The target is a PqqD family protein from Bacteroidales.

Target sequence: MRIKEGFKMRTLGNEFIIVGEGLAQVNFNKMISLNHTAAYLWQEVFGKEFTNADLVKLLLDKYEVTEEVATADVDNLVKKWIEAGLVEE

Starting antibody Fv, numbered sequentially along each chain: VH: QVQLVQSGAEVKKPGASVKVSCKVSGYNFKRYIVHWVRQAPGKGLEWMGGFAPLLDTAIYAQKFQGRVTMTEDTSTDTAYMELSSLRSEDTAVYYCATHKITGFGGVSFDPWGQGTLVTVSS VL: QSVVTQPPSVSAAPGQKVTISCSGSSSKIEGMKISWYQQLPGTAPKLLIYDNSNRPSGIPDRFSGSKSGTSATLGITGLQTGDEADYYCGTWDDSINRFVFGGGTKLTVL

The two are predicted to dock like this:
Amino acid sequence: MRIKEGFKMRTLGNEFIIVGEGLAQVNFNKMISLNHTAAYLWQEVFGKEFTNADLVKLLLDKYEVTEEVATADVDNLVKKWIEAGLVEE
Amino acid sequence: QVQLVQSGAEVKKPGASVKVSCKVSGYNFKRYIVHWVRQAPGKGLEWMGGFAPLLDTAIYAQKFQGRVTMTEDTSTDTAYMELSSLRSEDTAVYYCATHKITGFGGVSFDPWGQGTLVTVSS
Amino acid sequence: QSVVTQPPSVSAAPGQKVTISCSGSSSKIEGMKISWYQQLPGTAPKLLIYDNSNRPSGIPDRFSGSKSGTSATLGITGLQTGDEADYYCGTWDDSINRFVFGGGTKLTVL
Repeated sequence: MRIKEGFKMRTLGNEFIIVGEGLAQVNFNKMISLNHTAAYLWQEVFGKEFTNADLVKLLLDKYEVTEEVATADVDNLVKKWIEAGLVEE
Repeated sequence: QVQLVQSGAEVKKPGASVKVSCKVSGYNFKRYIVHWVRQAPGKGLEWMGGFAPLLDTAIYAQKFQGRVTMTEDTSTDTAYMELSSLRSEDTAVYYCATHKITGFGGVSFDPWGQGTLVTVSS
Repeated sequence: QSVVTQPPSVSAAPGQKVTISCSGSSSKIEGMKISWYQQLPGTAPKLLIYDNSNRPSGIPDRFSGSKSGTSATLGITGLQTGDEADYYCGTWDDSINRFVFGGGTKLTVL
């Protein structure tokens, strides 16, 4: 899967906001907040093809978590990204 | 809890301007977009526009392009809507309402200010 | 004109169920996130439903939202006289990059 084009991340203090831009305009319907972990994963895979396993590996490499917890968190995150229309395929 | 408190009722003459304030309290204003919605007596809700302080960007309904300005003072957490060249048809209750940026996207309004009646008469 | 339309009025007896429709003119509504607002007489609107079917905290489960085909529906069960109000649907229309409200529906509880 891959993050769709037309989405950019903005940082505001400790918050991370994904902003969808239409054909030259900000779209208020496509403003989405990310927590620190989701923002880290977004940055690592932006512009690349990736799988759930790739995201799990990134979490295991950066955080002290079990594979079971990382897999569950990634499955939930990817589901949210698909439902929000942030990713293709 | 987020609360929105608006300025008091105003009476204006045709051709004047009005500036309604909306004080946002109880949360970080940069996580919210303040929208403005008006309602003429006996009529439905009419979206006027919104201002996103994170982006320093406003989007206005086409009907109000060129007559409306929406701003926010970050030092006082106060949003403003200014409508110029007032006509009798602009007599309405003006609401501010917040759109919270969530992990799901979308635009919906919760909470709303109490409303500000603007009467335009000669 | 509005992307979404509502019947101007509906009525039902106390204790009954009523539905209020919010209809698109085409397939546009299928991809939209519909929200519903209640406006009691003399008060500001209140959010009842967001993202088609979600209730904010404090909204009783006798209020429900759904979307199917070209129509979204607000359902109200166990009608009370206090439910007599105007009801609005609304959505962001990506094709014009603007928010739109439906025309509103007056609910009368008889």

All the structures and outcomes that follow are predicted by a model, and none has been measured.

We begin with H:N28L/H:H99F, where H: marks the heavy chain, L: the light chain, and unprefixed residues belong to the target. H:N28 has no lasting target contact, while H:H99, in CDR-H3, rests against F28. Computed binding goes down from our baseline, the starting design. The leucine stays unengaged, and the phenylalanine only grazes F28. Histidine may fit beside that ring better, though the paired substitutions leave the cause open.

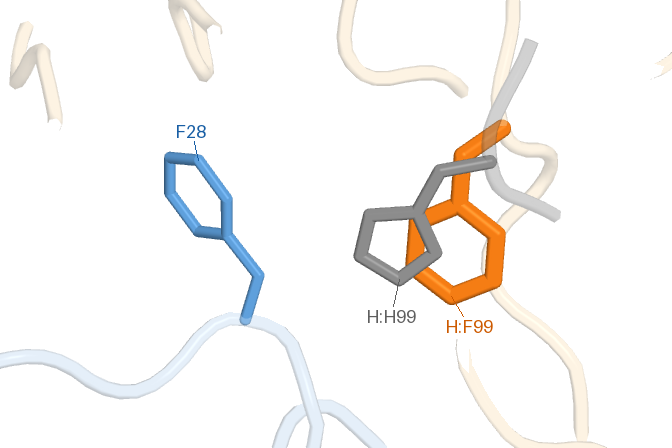
H:H99F beside F28, with the old side chain gray, the new one orange and target residues blue. In every panel, a dashed line is a polar contact in that particular model; some don't hold up in repeat predictions, and the text doesn't count them.

Next comes H:R31Y/H:I33D, in CDR-H1. H:R31 forms a salt bridge with E15, and H:I33 lies against F28 and M31. Computed binding falls sharply. The model cannot place this variant confidently, so we have no new contacts to read. Removing a charge pair and putting a carboxylate against hydrophobic side chains could both be costly.

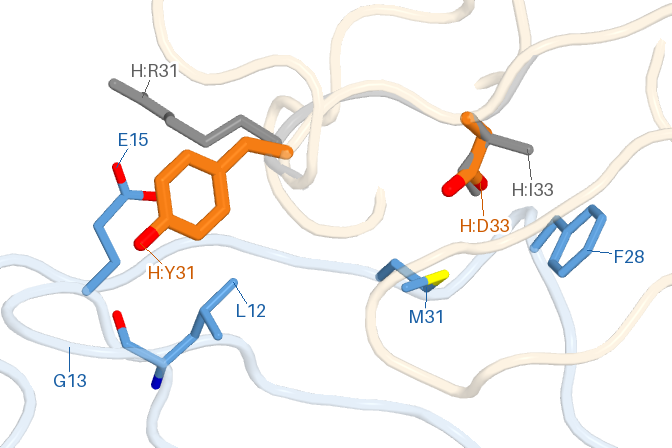
H:R31Y/H:I33D laid onto the earlier design's pose, with L12, G13, E15, F28 and M31.

H:L55V shortens a CDR-H2 side chain that touches R10, V19, V26 and M31. Computed binding holds steady, and we keep the leucine. Valine reaches the same residues, so a slightly smaller branched hydrophobe seems sufficient for this patch.

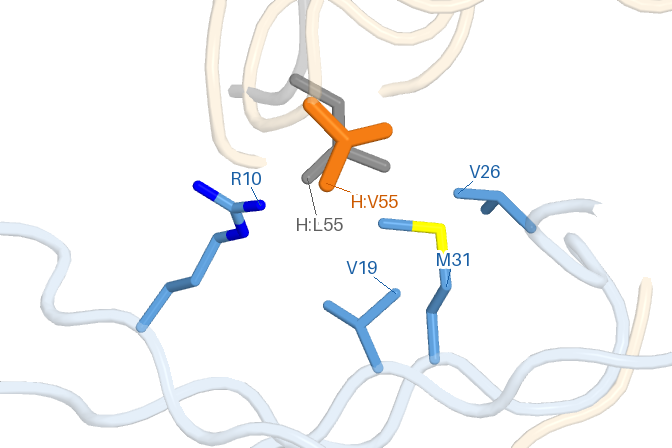
H:L55V with R10, V19, V26 and M31.

Now take H:T57N/H:G105S. H:T57 just brushes F28, and H:G105 is in faint contact with N29, M31 and I32. The pair is predicted to destabilize the complex. The asparagine meets V26, but the serine finds no steady partner, and the backbone hydrogen bonds from H:G103 to S33 and H:G106 to N29 disappear. CDR-H3 may be shifting without enough in return.

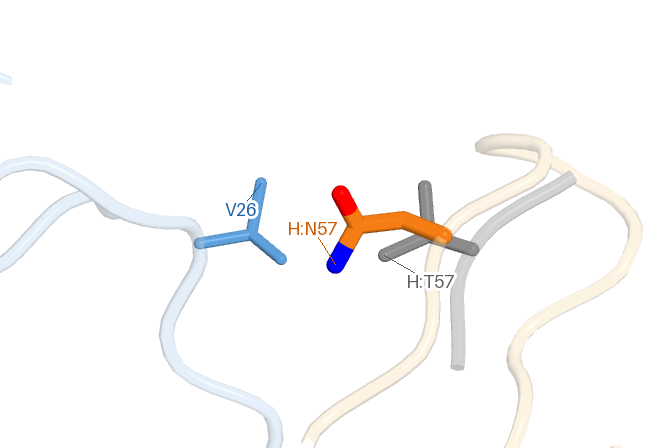
H:T57N beside V26.

H:G105V/L:N97Y changes that same glycine along with a CDR-L3 asparagine that hydrogen-bonds to Q25 and the backbone of V26. Computed binding is essentially unchanged, so the baseline stays. The tyrosine lies against Q25 and N27, while the valine has no regular contact. Those CDR-H3 backbone bonds vanish again, but H:F104 gains I32, W81 and A84, so gains and losses may cancel.

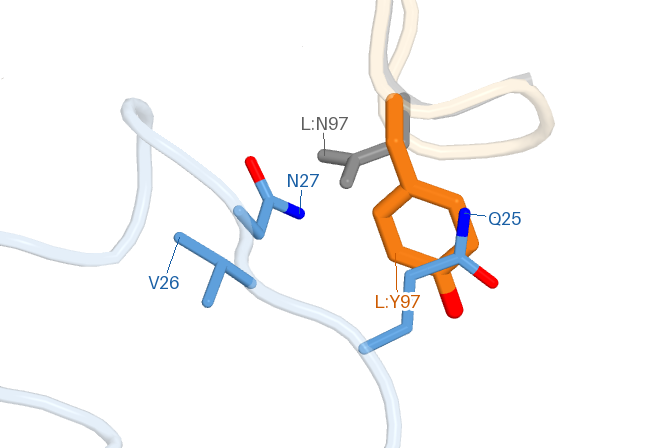
L:N97Y with Q25, V26 and N27, the old binder laid onto the new pose.

With H:T57L/H:G105N, we return to the threonine skimming F28 and the glycine near N29, M31 and I32. Computed binding goes up, and both substitutions enter the baseline. The leucine settles on V26, and the asparagine spans N29 and the helix residue A84. H:L54 also gains a backbone hydrogen bond to R10. Asparagine may have a useful combination of reach and polarity, although this variant cannot divide the credit.

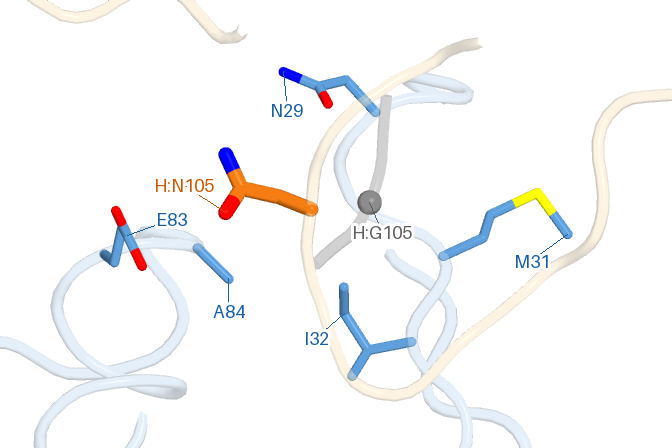
H:G105N with N29, M31, I32, E83 and A84.

H:L55A/H:I59V trims two CDR-H2 residues. H:L55 now touches V19, E21 and M31, and H:I59 touches F28. This is predicted to destabilize the complex severely. Valine keeps F28, but alanine reaches only V26, and the H:L54 bond to R10 is lost. Since valine was tolerated at H:55, alanine plausibly falls below the size needed to cover V19 and M31.

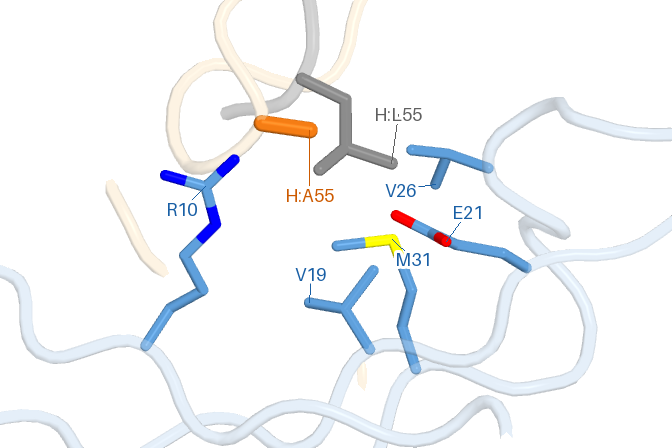
H:L55A with R10, V19, E21, V26 and M31.

In H:I33V/L:D94E, the isoleucine sits on F28 and the aspartate hydrogen-bonds to N27 and N29. Computed binding goes down. Valine contacts F28 and M31, and glutamate keeps the aspartate's partners, yet H:L54 loses R10 and H:L55 loses E21. The local contacts don't explain the drop, though the longer acid might nudge the whole pose.

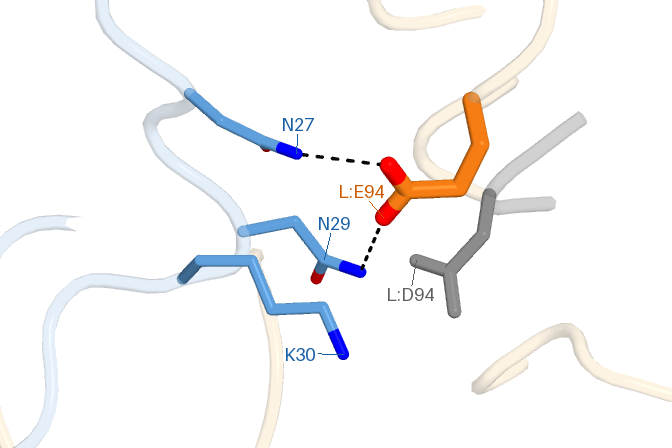
L:D94E with N27, N29 and K30.

Consider H:G103D/L:N97T. The glycine's backbone hydrogen-bonds to S33, while the asparagine touches Q25 and bonds to the V26 backbone. The variant is predicted to stabilize the complex, and we carry both substitutions forward. The aspartate forms a salt bridge with K80 on the target's helix, and the threonine rests on N27. The new charge pair is an appealing explanation, but the threonine may contribute too.

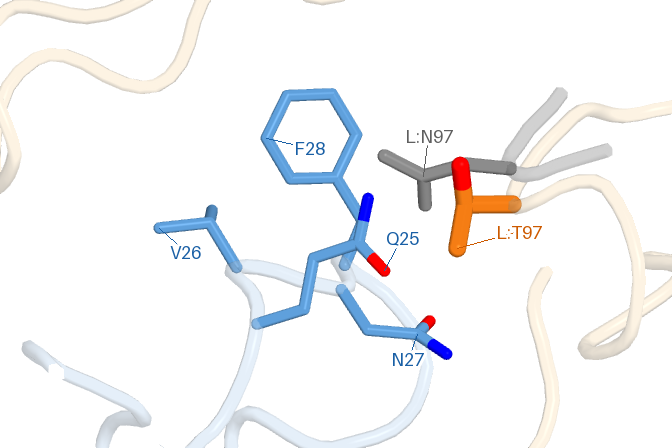
L:N97T with Q25, V26, N27 and F28.

H:R31Y/H:L55K replaces the arginine paired with E15 and the leucine covering V19 and M31. Down goes computed binding, by a wide margin. Tyrosine contacts L12, E15 and I17 and bonds to the L12 backbone, while lysine leaves V19 and bonds to the backbones of G20 and Q25. The salt bridges to E15 and K80 are both gone. The added hydrogen bonds apparently cannot repay the lost charge pairs and hydrophobic cover.

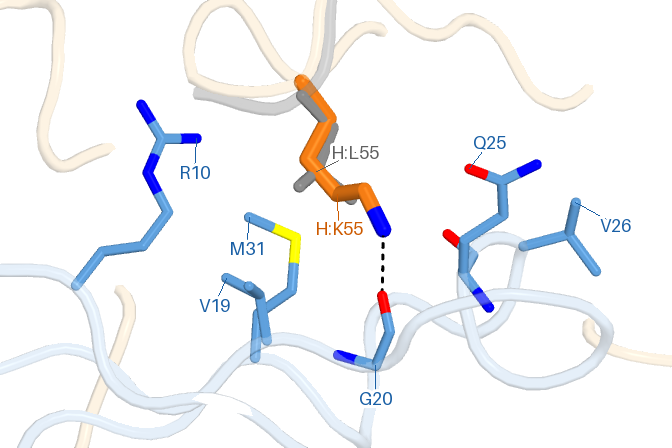
H:L55K with R10, V19, G20, Q25, V26 and M31.

Now we look at H:N105D/L:D94F. H:N105 lies against N29 and A84, and L:D94 hydrogen-bonds to N27 and N29. The prediction is a strongly destabilized complex. The new aspartate pairs with K30, but phenylalanine only leans on N29, having no side-chain group to make those hydrogen bonds. A salt bridge between L:K33 and E83 also goes, as does the H:L54 bond to R10. These polar losses probably outweigh the new pairing.

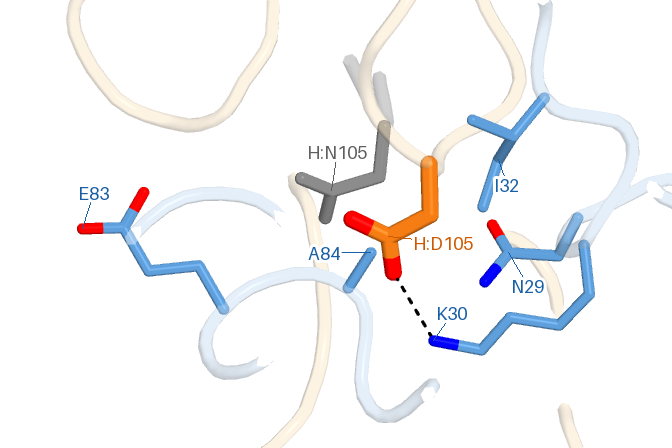
H:N105D with N29, K30, I32, E83 and A84.

H:N105S/L:T97N shortens the residue spanning N29 and A84, and restores asparagine where threonine touches N27. Computed binding goes down. The asparagine recovers its bonds to Q25 and V26, while the serine keeps A84 but misses N29. Both variants with serine at H:105 have lost ground, which hints that it is too short, though neither tests it alone.

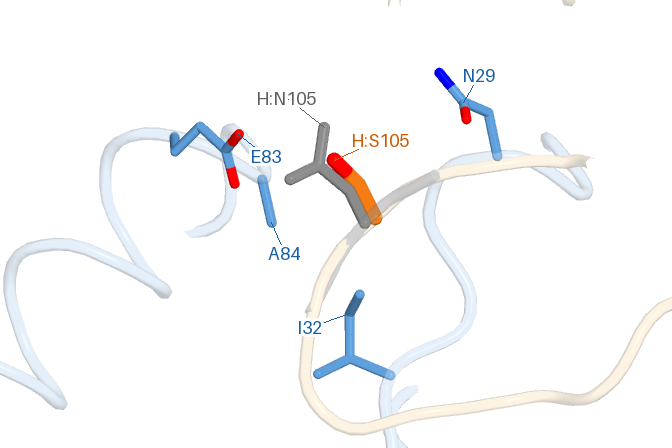
H:N105S with N29, I32, E83 and A84.

H:I59F enlarges one of the side chains touching F28. On its own, it is predicted to destabilize the complex. The new ring still meets F28, but H:A52 loses that contact and L:T97 loses N27. The extra bulk likely disturbs how the neighbors fit around this target loop.

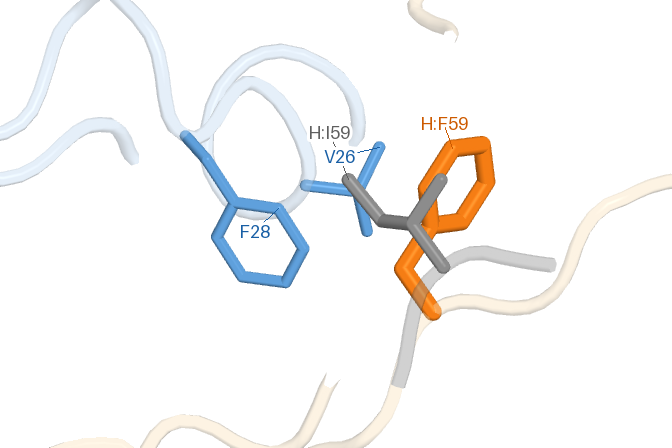
H:I59F with V26 and F28.

H:T102S/H:N105G stays within CDR-H3, where H:T102 makes a backbone-to-backbone hydrogen bond with S33 and H:N105 contacts N29 and A84. Computed binding drops steeply. Serine preserves the S33 bond, but glycine barely reaches the target, and the H:L54 bond to R10 and the L:K33 bridge to E83 disappear. This fits a supporting role for the asparagine, although threonine's branch may also help shape the loop.

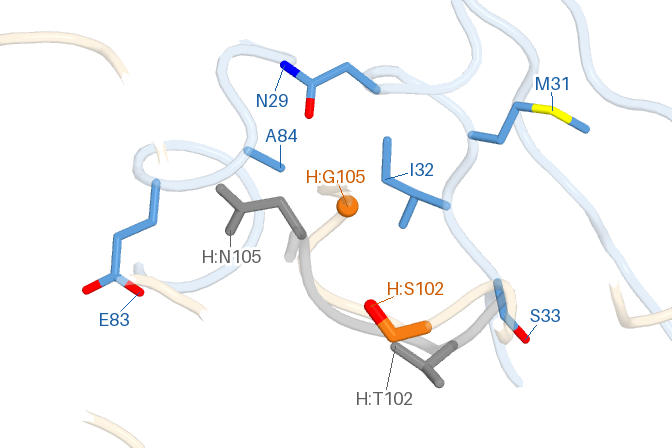
H:T102S/H:N105G with N29, M31, I32, S33, E83 and A84.

H:T102E changes only the threonine whose backbone pairs with S33. It is predicted to destabilize the complex greatly. Glutamate merely grazes M31, the S33 bond is gone, and H:N105 loses both N29 and A84. A long, charged side chain seems to pull the loop away from the strand, so even a backbone contact can depend on the residue carrying it.

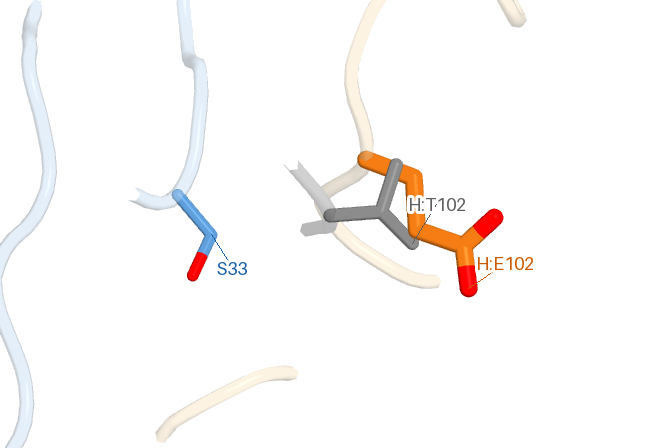
H:T102E beside S33.

H:F104K replaces a ring that, in the current baseline, hardly touches I32. Computed binding goes up, and the lysine joins the baseline. It lies against K80, which is surprising for two like charges. Perhaps their hydrocarbon stems meet while the neighboring H:D103 offsets the charge, or lysine simply suits an exposed position better. The contacts alone don't settle it.

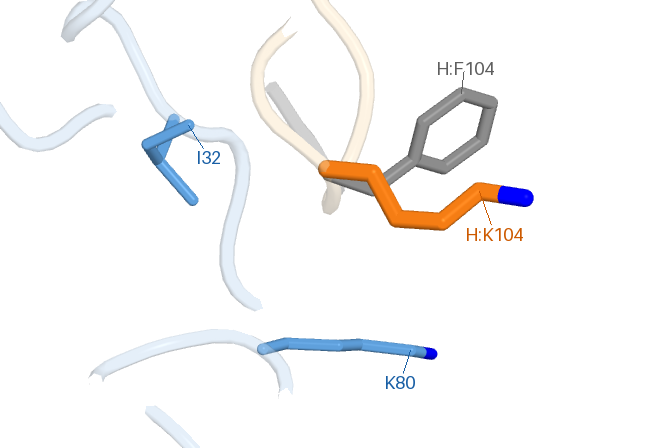
H:F104K with I32 and K80.

H:I33V/H:L57T alters the isoleucine on F28 and the leucine on V26. The complex is predicted to be about as stable as before, and we keep the baseline. Both smaller residues retain their partners. That suggests L:D94E drove the earlier loss alongside H:I33V, and that H:G105N mattered more than H:T57L in their shared gain.

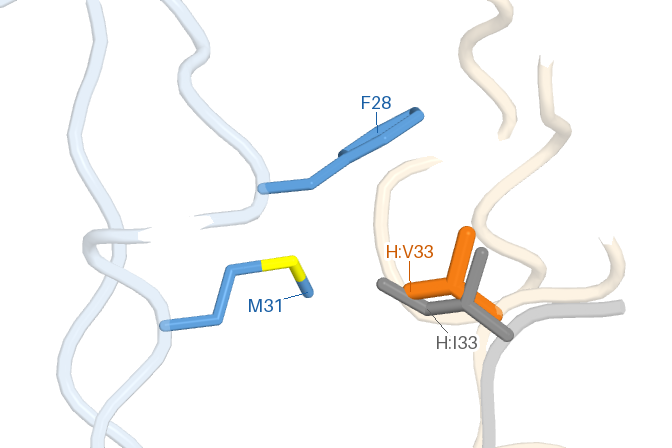
H:I33V with F28 and M31.

H:I59R/L:T97Q lengthens the residues touching F28 and N27, respectively. Computed binding goes down substantially. Arginine contacts Q25, V26 and F28 and bonds to the V26 backbone, and glutamine keeps N27. However, H:A52 loses F28, H:K30 loses L12 and H:I101 loses I17. As with phenylalanine, a larger residue at H:59 appears to unsettle the surrounding fit, though glutamine may share responsibility.

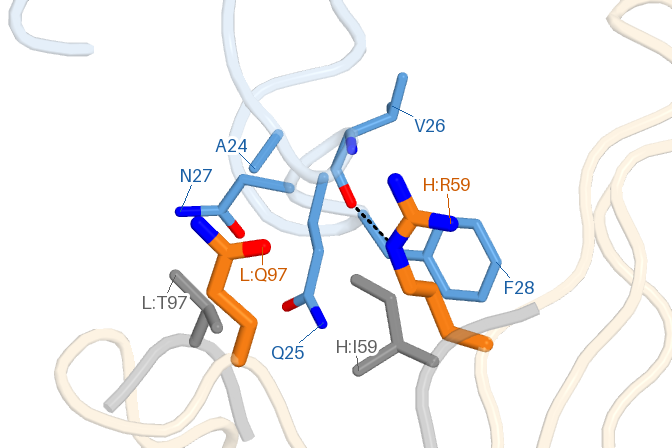
H:I59R/L:T97Q with A24, Q25, V26, N27 and F28.

The best design overall carries H:T57L/H:G103D/H:F104K/H:G105N/L:N97T. Its computed binding is far above that of the start, and its interface is modelled with confidence.

Final sequence: VH: QVQLVQSGAEVKKPGASVKVSCKVSGYNFKRYIVHWVRQAPGKGLEWMGGFAPLLDLAIYAQKFQGRVTMTEDTSTDTAYMELSSLRSEDTAVYYCATHKITDKNGVSFDPWGQGTLVTVSS VL: QSVVTQPPSVSAAPGQKVTISCSGSSSKIEGMKISWYQQLPGTAPKLLIYDNSNRPSGIPDRFSGSKSGTSATLGITGLQTGDEADYYCGTWDDSITRFVFGGGTKLTVL

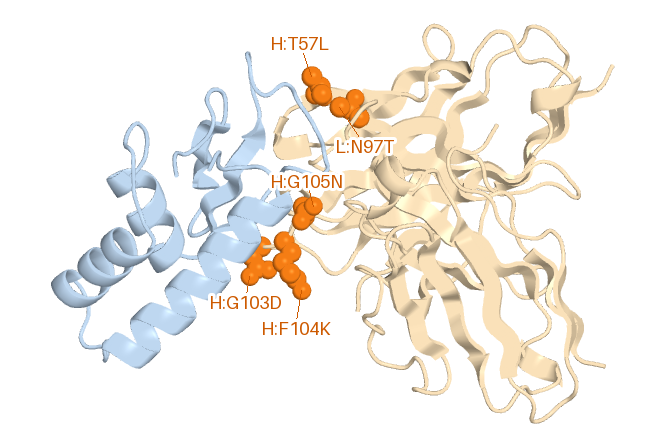
The whole final complex, with the target pale blue, the binder pale orange and side chains that differ from the start as orange spheres.

So what does this target want? The predictions favor a snug enclosure for F28, built from H:I33, H:H35, H:A52, H:I59, H:H99 and L:W92. Beside it, they favor aliphatic cover for I17, V19 and M31 from H:L54, H:L55 and H:I101. Valine looks acceptable at H:33 and H:55, as does threonine at H:57.

Around that core, they favor well-placed polar partners: H:R31 for E15, L:D94 for N27 and N29, and L:K33 for E83, with a compact threonine at L:97. In CDR-H3, the preferred arrangement has H:T102 holding its backbone against S33, H:D103 and H:K104 meeting K80, and H:N105 reaching from N29 to E83 and A84.

The predictions argue most directly against an aromatic ring at H:59 and glutamate at H:102. With less certainty, since the substitutions came in pairs, they disfavor charge at H:33, H:55 or H:59, alanine at H:55, and replacing H:R31, H:N105 or L:D94. Above all, they favor new contacts that leave the existing fit largely intact.